# Tuning an antibody against a RusA-like resolvase

The target, a RusA-like resolvase: MTAPFEVRIDLPWSRPPLTANQRMHWAAKAKTTREVRAAAAVIARNLPRADRLVVTLHYQPSQNRRRDRHNLWPTVKALVDGLVDAGVVPDDDTEHVSTPEPVIHTPASTAALWLVLHYPTTEVS

The starting antibody Fv, its heavy (H:) and light (L:) chains each numbered sequentially: VH: EVQLLESGGGLVQPGGSLRLSCAASGFTFRIFVMSWVRQAPGKGLEWVSSIRNGGSDKYYADSVKGRFTISRDNSKNTLYLQMNSLRAEDTAVYYCARYAIYGKDSSESQTVWGQGTTVTVSS VL: QAVLTQPASLSASPGASASLTCTLRSGIIVGKYFIYWYQQKPGSPPQYLLRYLSDSIKQQGSGVPSRFSGSKDASANAGILLISGLQSEDEADYYCMIEHGNAWVFGGGTKLTVL

Co-folded model of the target and the binder:
Amino acid sequence: MTAPFEVRIDLPWSRPPLTANQRMHWAAKAKTTREVRAAAAVIARNLPRADRLVVTLHYQPSQNRRRDRHNLWPTVKALVDGLVDAGVVPDDDTEHVSTPEPVIHTPASTAALWLVLHYPTTEVS
Amino acid sequence: EVQLLESGGGLVQPGGSLRLSCAASGFTFRIFVMSWVRQAPGKGLEWVSSIRNGGSDKYYADSVKGRFTISRDNSKNTLYLQMNSLRAEDTAVYYCARYAIYGKDSSESQTVWGQGTTVTVSS
Amino acid sequence: QAVLTQPASLSASPGASASLTCTLRSGIIVGKYFIYWYQQKPGSPPQYLLRYLSDSIKQQGSGVPSRFSGSKDASANAGILLISGLQSEDEADYYCMIEHGNAWVFGGGTKLTVL
């Protein structure tokens, strides 16, 4: 058994590529969702694998604007699907993946978007 | 400072065995995929084997399957390559390599190579 | 049927640009892979230069000058390493690599001469 640990994955976007309140043509939304999922799979390819994983999206905006954490769930969903595609976890159901509410940080001079992956105690193999 | 240091190379007769070690420092070893890559004199780079973070998922080039075994000890930050039934064509410099994780932290976001250890298989 | 094909040699003048190609075998689509580039000087281990998936998903190595850049030519099914403003210290062997299946696959390498 190994101690729990975390991995931070910086994402290539400075702001969430998908939001629930975003007005988009359905074809453009579907395309962006596929692109986010595919990028996540490539980025995650060499990450540790786990039977269970806690995945939290973090967003640090560059401007002080009203934001609702619930609007980030489409981005979280696409990212988690990408982690499953890469084999980081077997499936996205509640037995394998927990997705706590996204964290929106206070603004900074540079916007950033990242995942924190929490790996609970793992069996030695 | 991120470092990989290979050891255990030497001169061995065909059919012999040798165990290579790679000592890692300056990074969280257990979260990275680790690989062995070799280079025969005057030749290009050839991937030999990879091992994932937990140590159970291991992959080998066809040229070494059944003869070489990769392993790791995450408590000692060390990667190993057990080489059995050595042949003349296994003569090469063997490099330990750390695979990159995508991110803005440059220390984790690039492949890191060791200095290499030389294996000579000669009768 | 090599998975990755690189020209064996390339020459260019100081101050010019060199475009090093890494062509993937038919059936392996360049757009789907990070193309890794490594530089190797005689007597030394390889060194990571960069990897390129797309203009939005790429990573330059620490200390690698911005005159080194990656791109792709989809019509040629090739990854490209561009070195602009060539300097004498850029003379080296250059290898491309992809992760295909669970294996690392290297090209044969290009010897770049700066004359």

Every structure and binding effect described here is predicted by computation, not measured.

## 1. Position L:56

Is S to R at position L:56 neutral for binding?

Result: Yes, it is predicted to be neutral. Serine only grazes target P12, while arginine rests against it and hydrogen-bonds to its backbone. The added contact brings no clear benefit, so the starting antibody remains the working design.

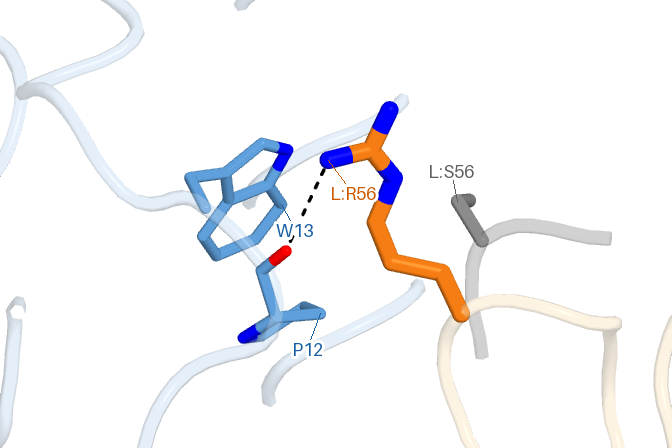
S to R at position L:56, with the old side chain in gray, the new one in orange, and target P12 and W13 in blue. Each close-up shows one of several predicted models, with close polar atoms joined by dashes; the discussion ignores those that don't recur across predictions.

## 2. Position H:52

Is R to Y at position H:52 expected to increase affinity?

Result: Yes, an increase is expected. Arginine hydrogen-bonds to the backbone of target R45 and L47, but puts its positive charge beside target R49. Tyrosine keeps the R45 bond and the packing against R49, and both it and H:Y59 now hydrogen-bond to R49. Relief of charge repulsion probably contributes. The substitution joins the working design.

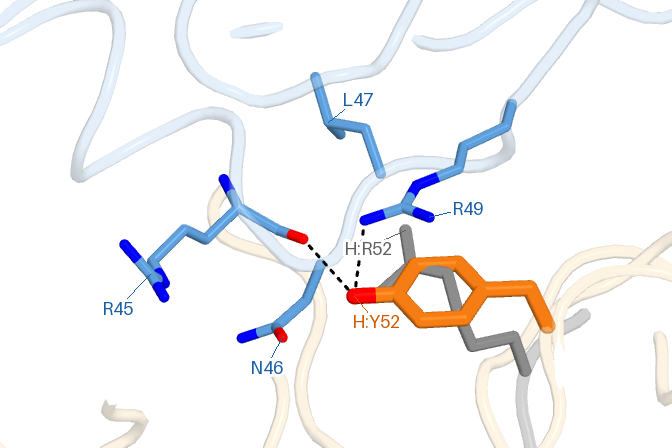
R to Y at position H:52, with target R45, N46, L47 and R49.

## 3. Position H:30

Can R to W at position H:30 be regarded as beneficial for engaging the target?

Result: No, it is predicted to be strongly detrimental. Arginine hydrogen-bonds to the backbone of target A3, whereas tryptophan lies across T2, A3 and F5 without that bond. Elsewhere, H:V33 loses its packing against target N46, and L:E99 its salt bridge to target R45. The bulky ring may unsettle the wider interface, and it is dropped.

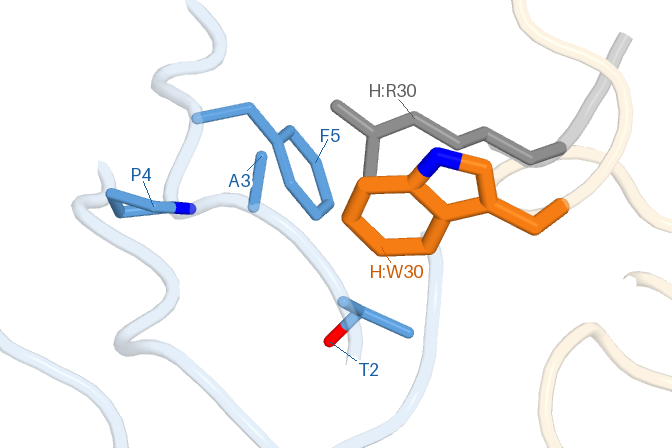
R to W at position H:30, with target T2, A3, P4 and F5.

## 4. Position L:102

Is N to Y at position L:102 a neutral change?

Result: No, modelled binding weakens. Asparagine brushes target R49, while tyrosine settles against target R45. The ring may crowd that arginine, though the contacts offer no firm explanation. Asparagine stays.

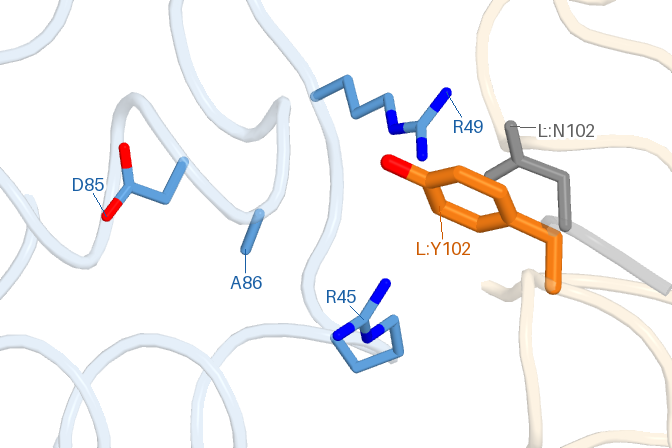
N to Y at position L:102, with target R45, R49, D85 and A86.

## 5. Positions H:53, H:101, H:102 and L:101

Should affinity rise with N to L at position H:53, I to W at H:101, Y to V at H:102 and G to E at L:101?

Result: No, a large decrease is expected. In the working design, H:N53 touches target P48 and hydrogen-bonds to the R49 backbone, H:Y102 leans on target I43, and the other two make only glancing contacts. The variant cannot be placed reliably on the target, and no single substitution can be blamed. All four are discarded.

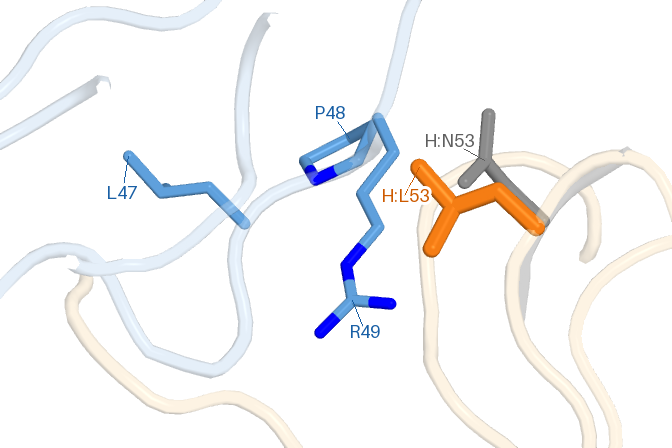
N to L at position H:53, laid onto the earlier design's pose, with target L47, P48 and R49.

## 6. Position H:99

Does Y to H at position H:99 help the antibody engage its target?

Result: Yes, it is predicted to be beneficial. Tyrosine packs against target N46 and hydrogen-bonds to it. Histidine keeps only the packing in this model, and H:Y52 loses its bond to the target R45 backbone. The smaller ring may fit better, but the contacts do not explain the gain. Histidine is carried forward.

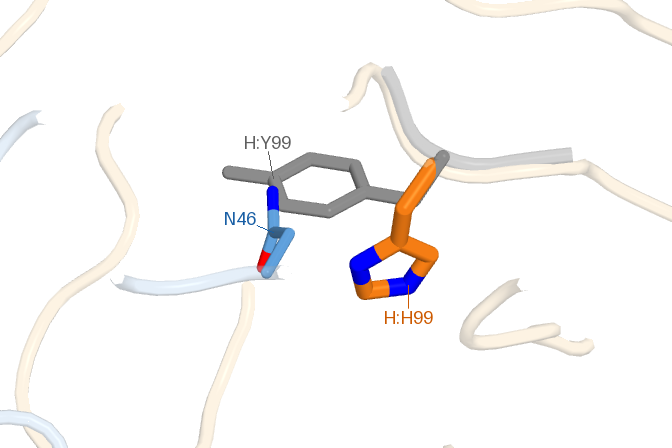
Y to H at position H:99, with target N46.

## 7. Position H:52

Is Y to E at position H:52 neutral as far as binding goes?

Result: No, it is computed to be detrimental. Glutamate looks like a natural partner for target R49, yet hardly reaches it, giving up tyrosine's hydrogen bond and packing. Although H:K104 gains contact with target R8, the outcome suggests that fit against R49 matters more here than opposite charge. Tyrosine stays.

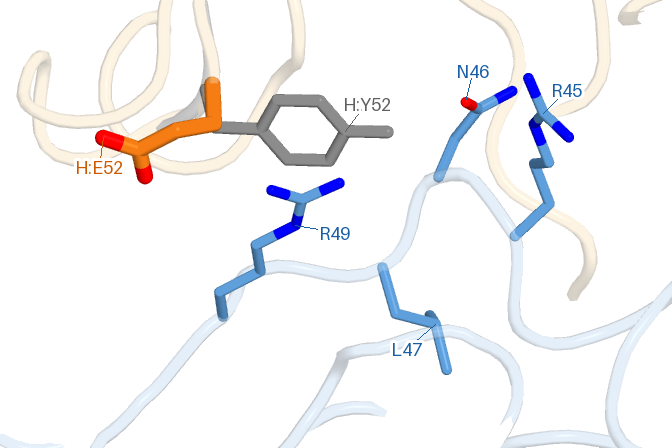
Y to E at position H:52, with target R45, N46, L47 and R49.

## 8. Positions H:31, H:57, L:99 and L:101

Is higher affinity expected from I to Y at position H:31, D to I at H:57, E to Y at L:99 and G to I at L:101?

Result: No, a steep fall is expected. Beforehand, H:I31 sits against target F5, H:D57 forms a salt bridge with target R49, L:E99 bonds to target R45 and N46, and the L:G101 backbone hydrogen-bonds to R45. The variant has no dependable pose and is set aside. Removing the acidic partners of both arginines is a plausible cause, but is not tested separately.

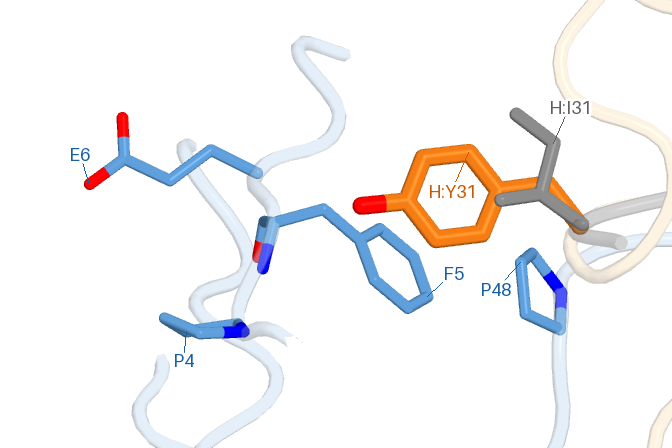
I to Y at position H:31, laid onto the earlier design's pose, with target P4, F5, E6 and P48.

## 9. Position H:54

Can G to N at position H:54 be counted as beneficial?

Result: No, it is predicted to be inconsequential. Glycine has no consistent target contact, and asparagine only skims target R49. H:Y52 regains its bond to the target R45 backbone, to no evident advantage. Glycine remains.

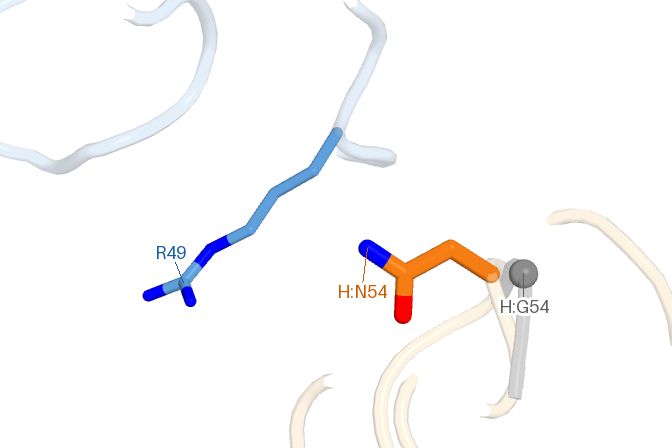
G to N at position H:54, with target R49.

## 10. Position L:102

Is N to E at position L:102 neutral for binding?

Result: Yes, modelled binding is about the same. Asparagine lightly touches target R45 and R49, while glutamate forms a salt bridge with R49. That arginine already pairs with H:D57, so another acid may add little. The substitution is not kept.

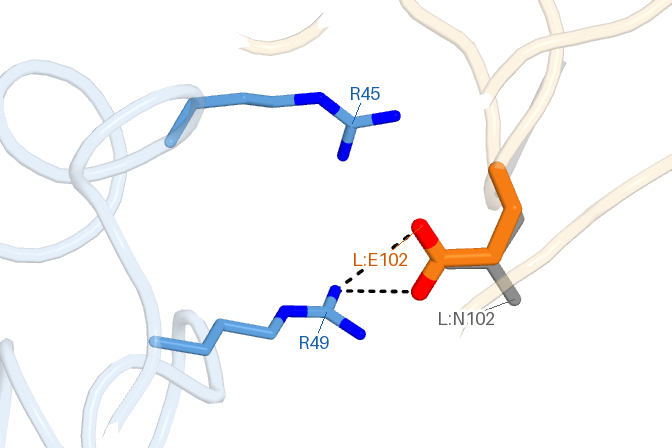
N to E at position L:102, with target R45 and R49.

## 11. Position L:56

Is S to L at position L:56 expected to raise affinity?

Result: No, no real change is expected. Leucine turns serine's faint contact with target P12 into nonpolar packing. As with arginine, closer contact with this proline seems insufficient alone, and the working design is unchanged.

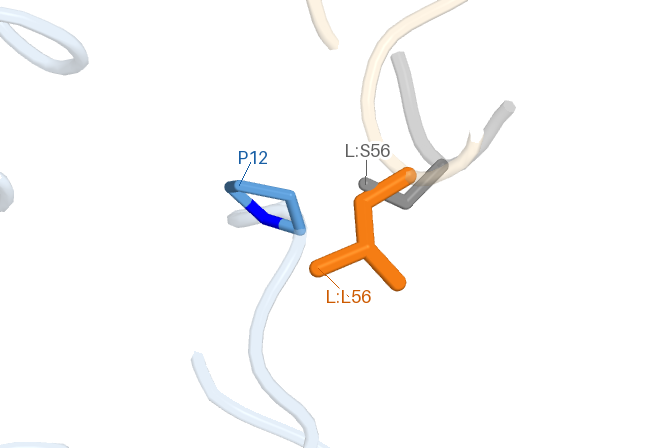
S to L at position L:56, with target P12.

## 12. Positions H:100, H:108, H:111 and L:56

Does engagement benefit from A to P at position H:100, E to L at H:108, T to V at H:111 and S to L at L:56?

Result: Yes, the combination is predicted to be beneficial. L:L56 again lies against target P12. Proline loses alanine's backbone hydrogen bond to target N46, and H:108 and H:111 make no lasting target contact before or after. H:Y52 gains a bond to the target R45 backbone, while H:Y102 loses its packing against target I9. H:K104 gains a backbone bond to target D10 and no longer sits near the like charge of R8.

Since L:L56 alone is neutral, the gain probably needs at least one heavy-chain substitution, perhaps through reshaping of CDR-H3. All four substitutions are kept.

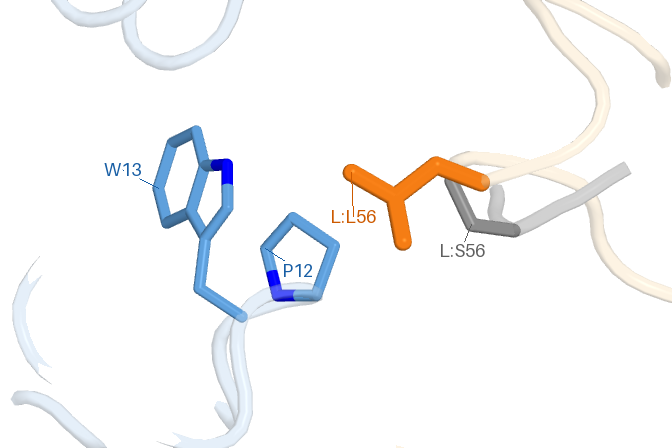
S to L at position L:56, with target P12 and W13.

## 13. Position H:53

Is N to Y at position H:53 a neutral substitution?

Result: No, predicted binding weakens. Tyrosine keeps the contact with target P48, adds F5 and hydrogen-bonds to T2, and CDR-H3 gains contacts too. However, asparagine's bond to the target R49 backbone disappears, which may outweigh those additions. Asparagine is retained.

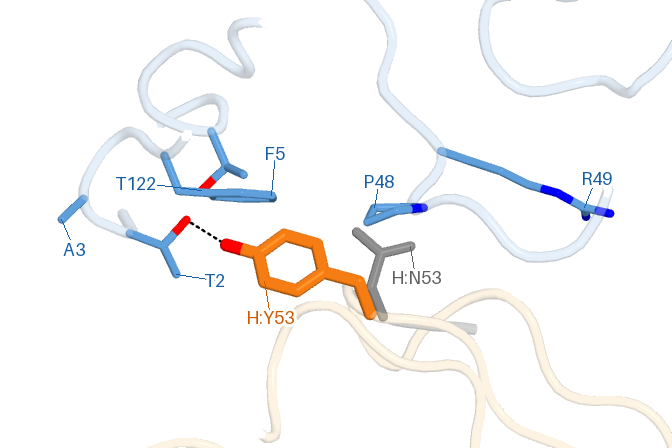
N to Y at position H:53, with target T2, F5, P48 and R49.

## 14. Positions H:52, H:99, H:102 and L:57

Should affinity increase with Y to E at position H:52, H to N at H:99, Y to F at H:102 and I to Y at L:57?

Result: No, a large decrease is expected. H:E52 still touches target R49 but lacks tyrosine's hydrogen bonds to it and to the R45 backbone. H:N99 hydrogen-bonds to target N46, as histidine now does in the working design, and H:F102 keeps the contact with target I43. L:Y57 preserves its packing and bonds to the target D10 backbone, while H:K104 shifts its backbone bond from D10 to the like-charged R8.

H:E52 is a suspect, given its earlier showing alone, but the others may contribute. None is kept.

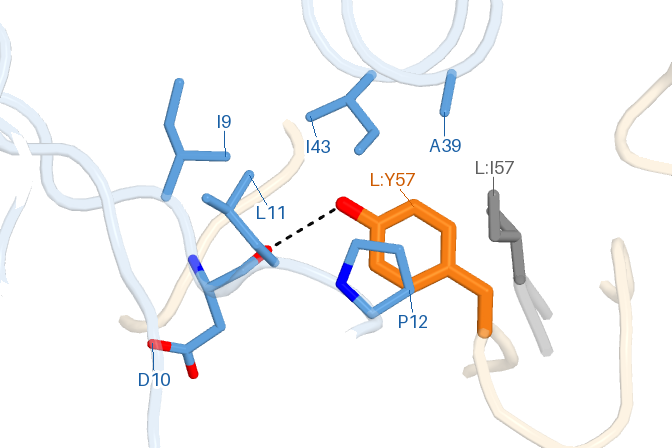
I to Y at position L:57, with target D10, P12 and I43.

## What this target wants

The best design carries H:Y52, H:H99, H:P100, H:L108, H:V111 and L:L56. It has a confidently modelled interface and is predicted to bind far better than the starting antibody.

Its sequence: VH: EVQLLESGGGLVQPGGSLRLSCAASGFTFRIFVMSWVRQAPGKGLEWVSSIYNGGSDKYYADSVKGRFTISRDNSKNTLYLQMNSLRAEDTAVYYCARHPIYGKDSSLSQVVWGQGTTVTVSS VL: QAVLTQPASLSASPGASASLTCTLRSGIIVGKYFIYWYQQKPGSPPQYLLRYLSDLIKQQGSGVPSRFSGSKDASANAGILLISGLQSEDEADYYCMIEHGNAWVFGGGTKLTVL

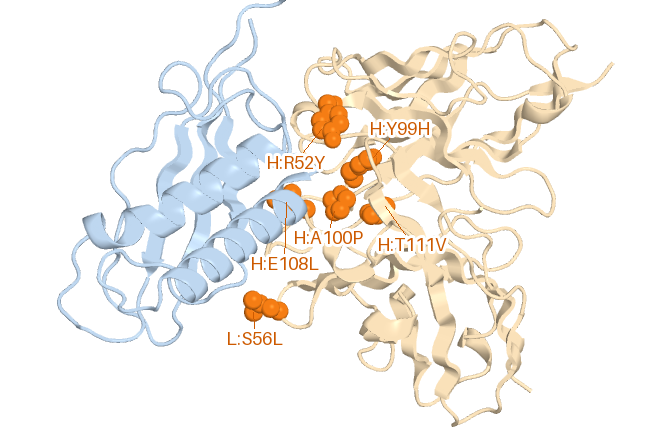
The final complex, with the target in pale blue, the binder in pale orange and side chains that differ from the start as orange spheres.

The predictions favor well-fitted polar partners for the target stretch from R45 to R49. Around R49, that means tyrosine at H:52 rather than arginine or glutamate, asparagine at H:53, and support from H:D57 and H:Y59. Histidine is preferred to tyrosine at H:99 beside N46, while acidic L:E99 serves both N46 and R45.

Nonpolar contacts complete the modelled interface: H:I31 on target F5, L:F34 and L:L53 on V42, H:Y102 and L:I57 on I43, and L:L56 on P12. The substitutions at H:100, H:108, H:111 and L:56 are supported only as a group.

The predictions argue against tryptophan at H:30, tyrosine at H:53 or L:102, and replacing several polar anchors at once. They favor preserving the bonds around target R45, N46 and R49 over simply adding contacts.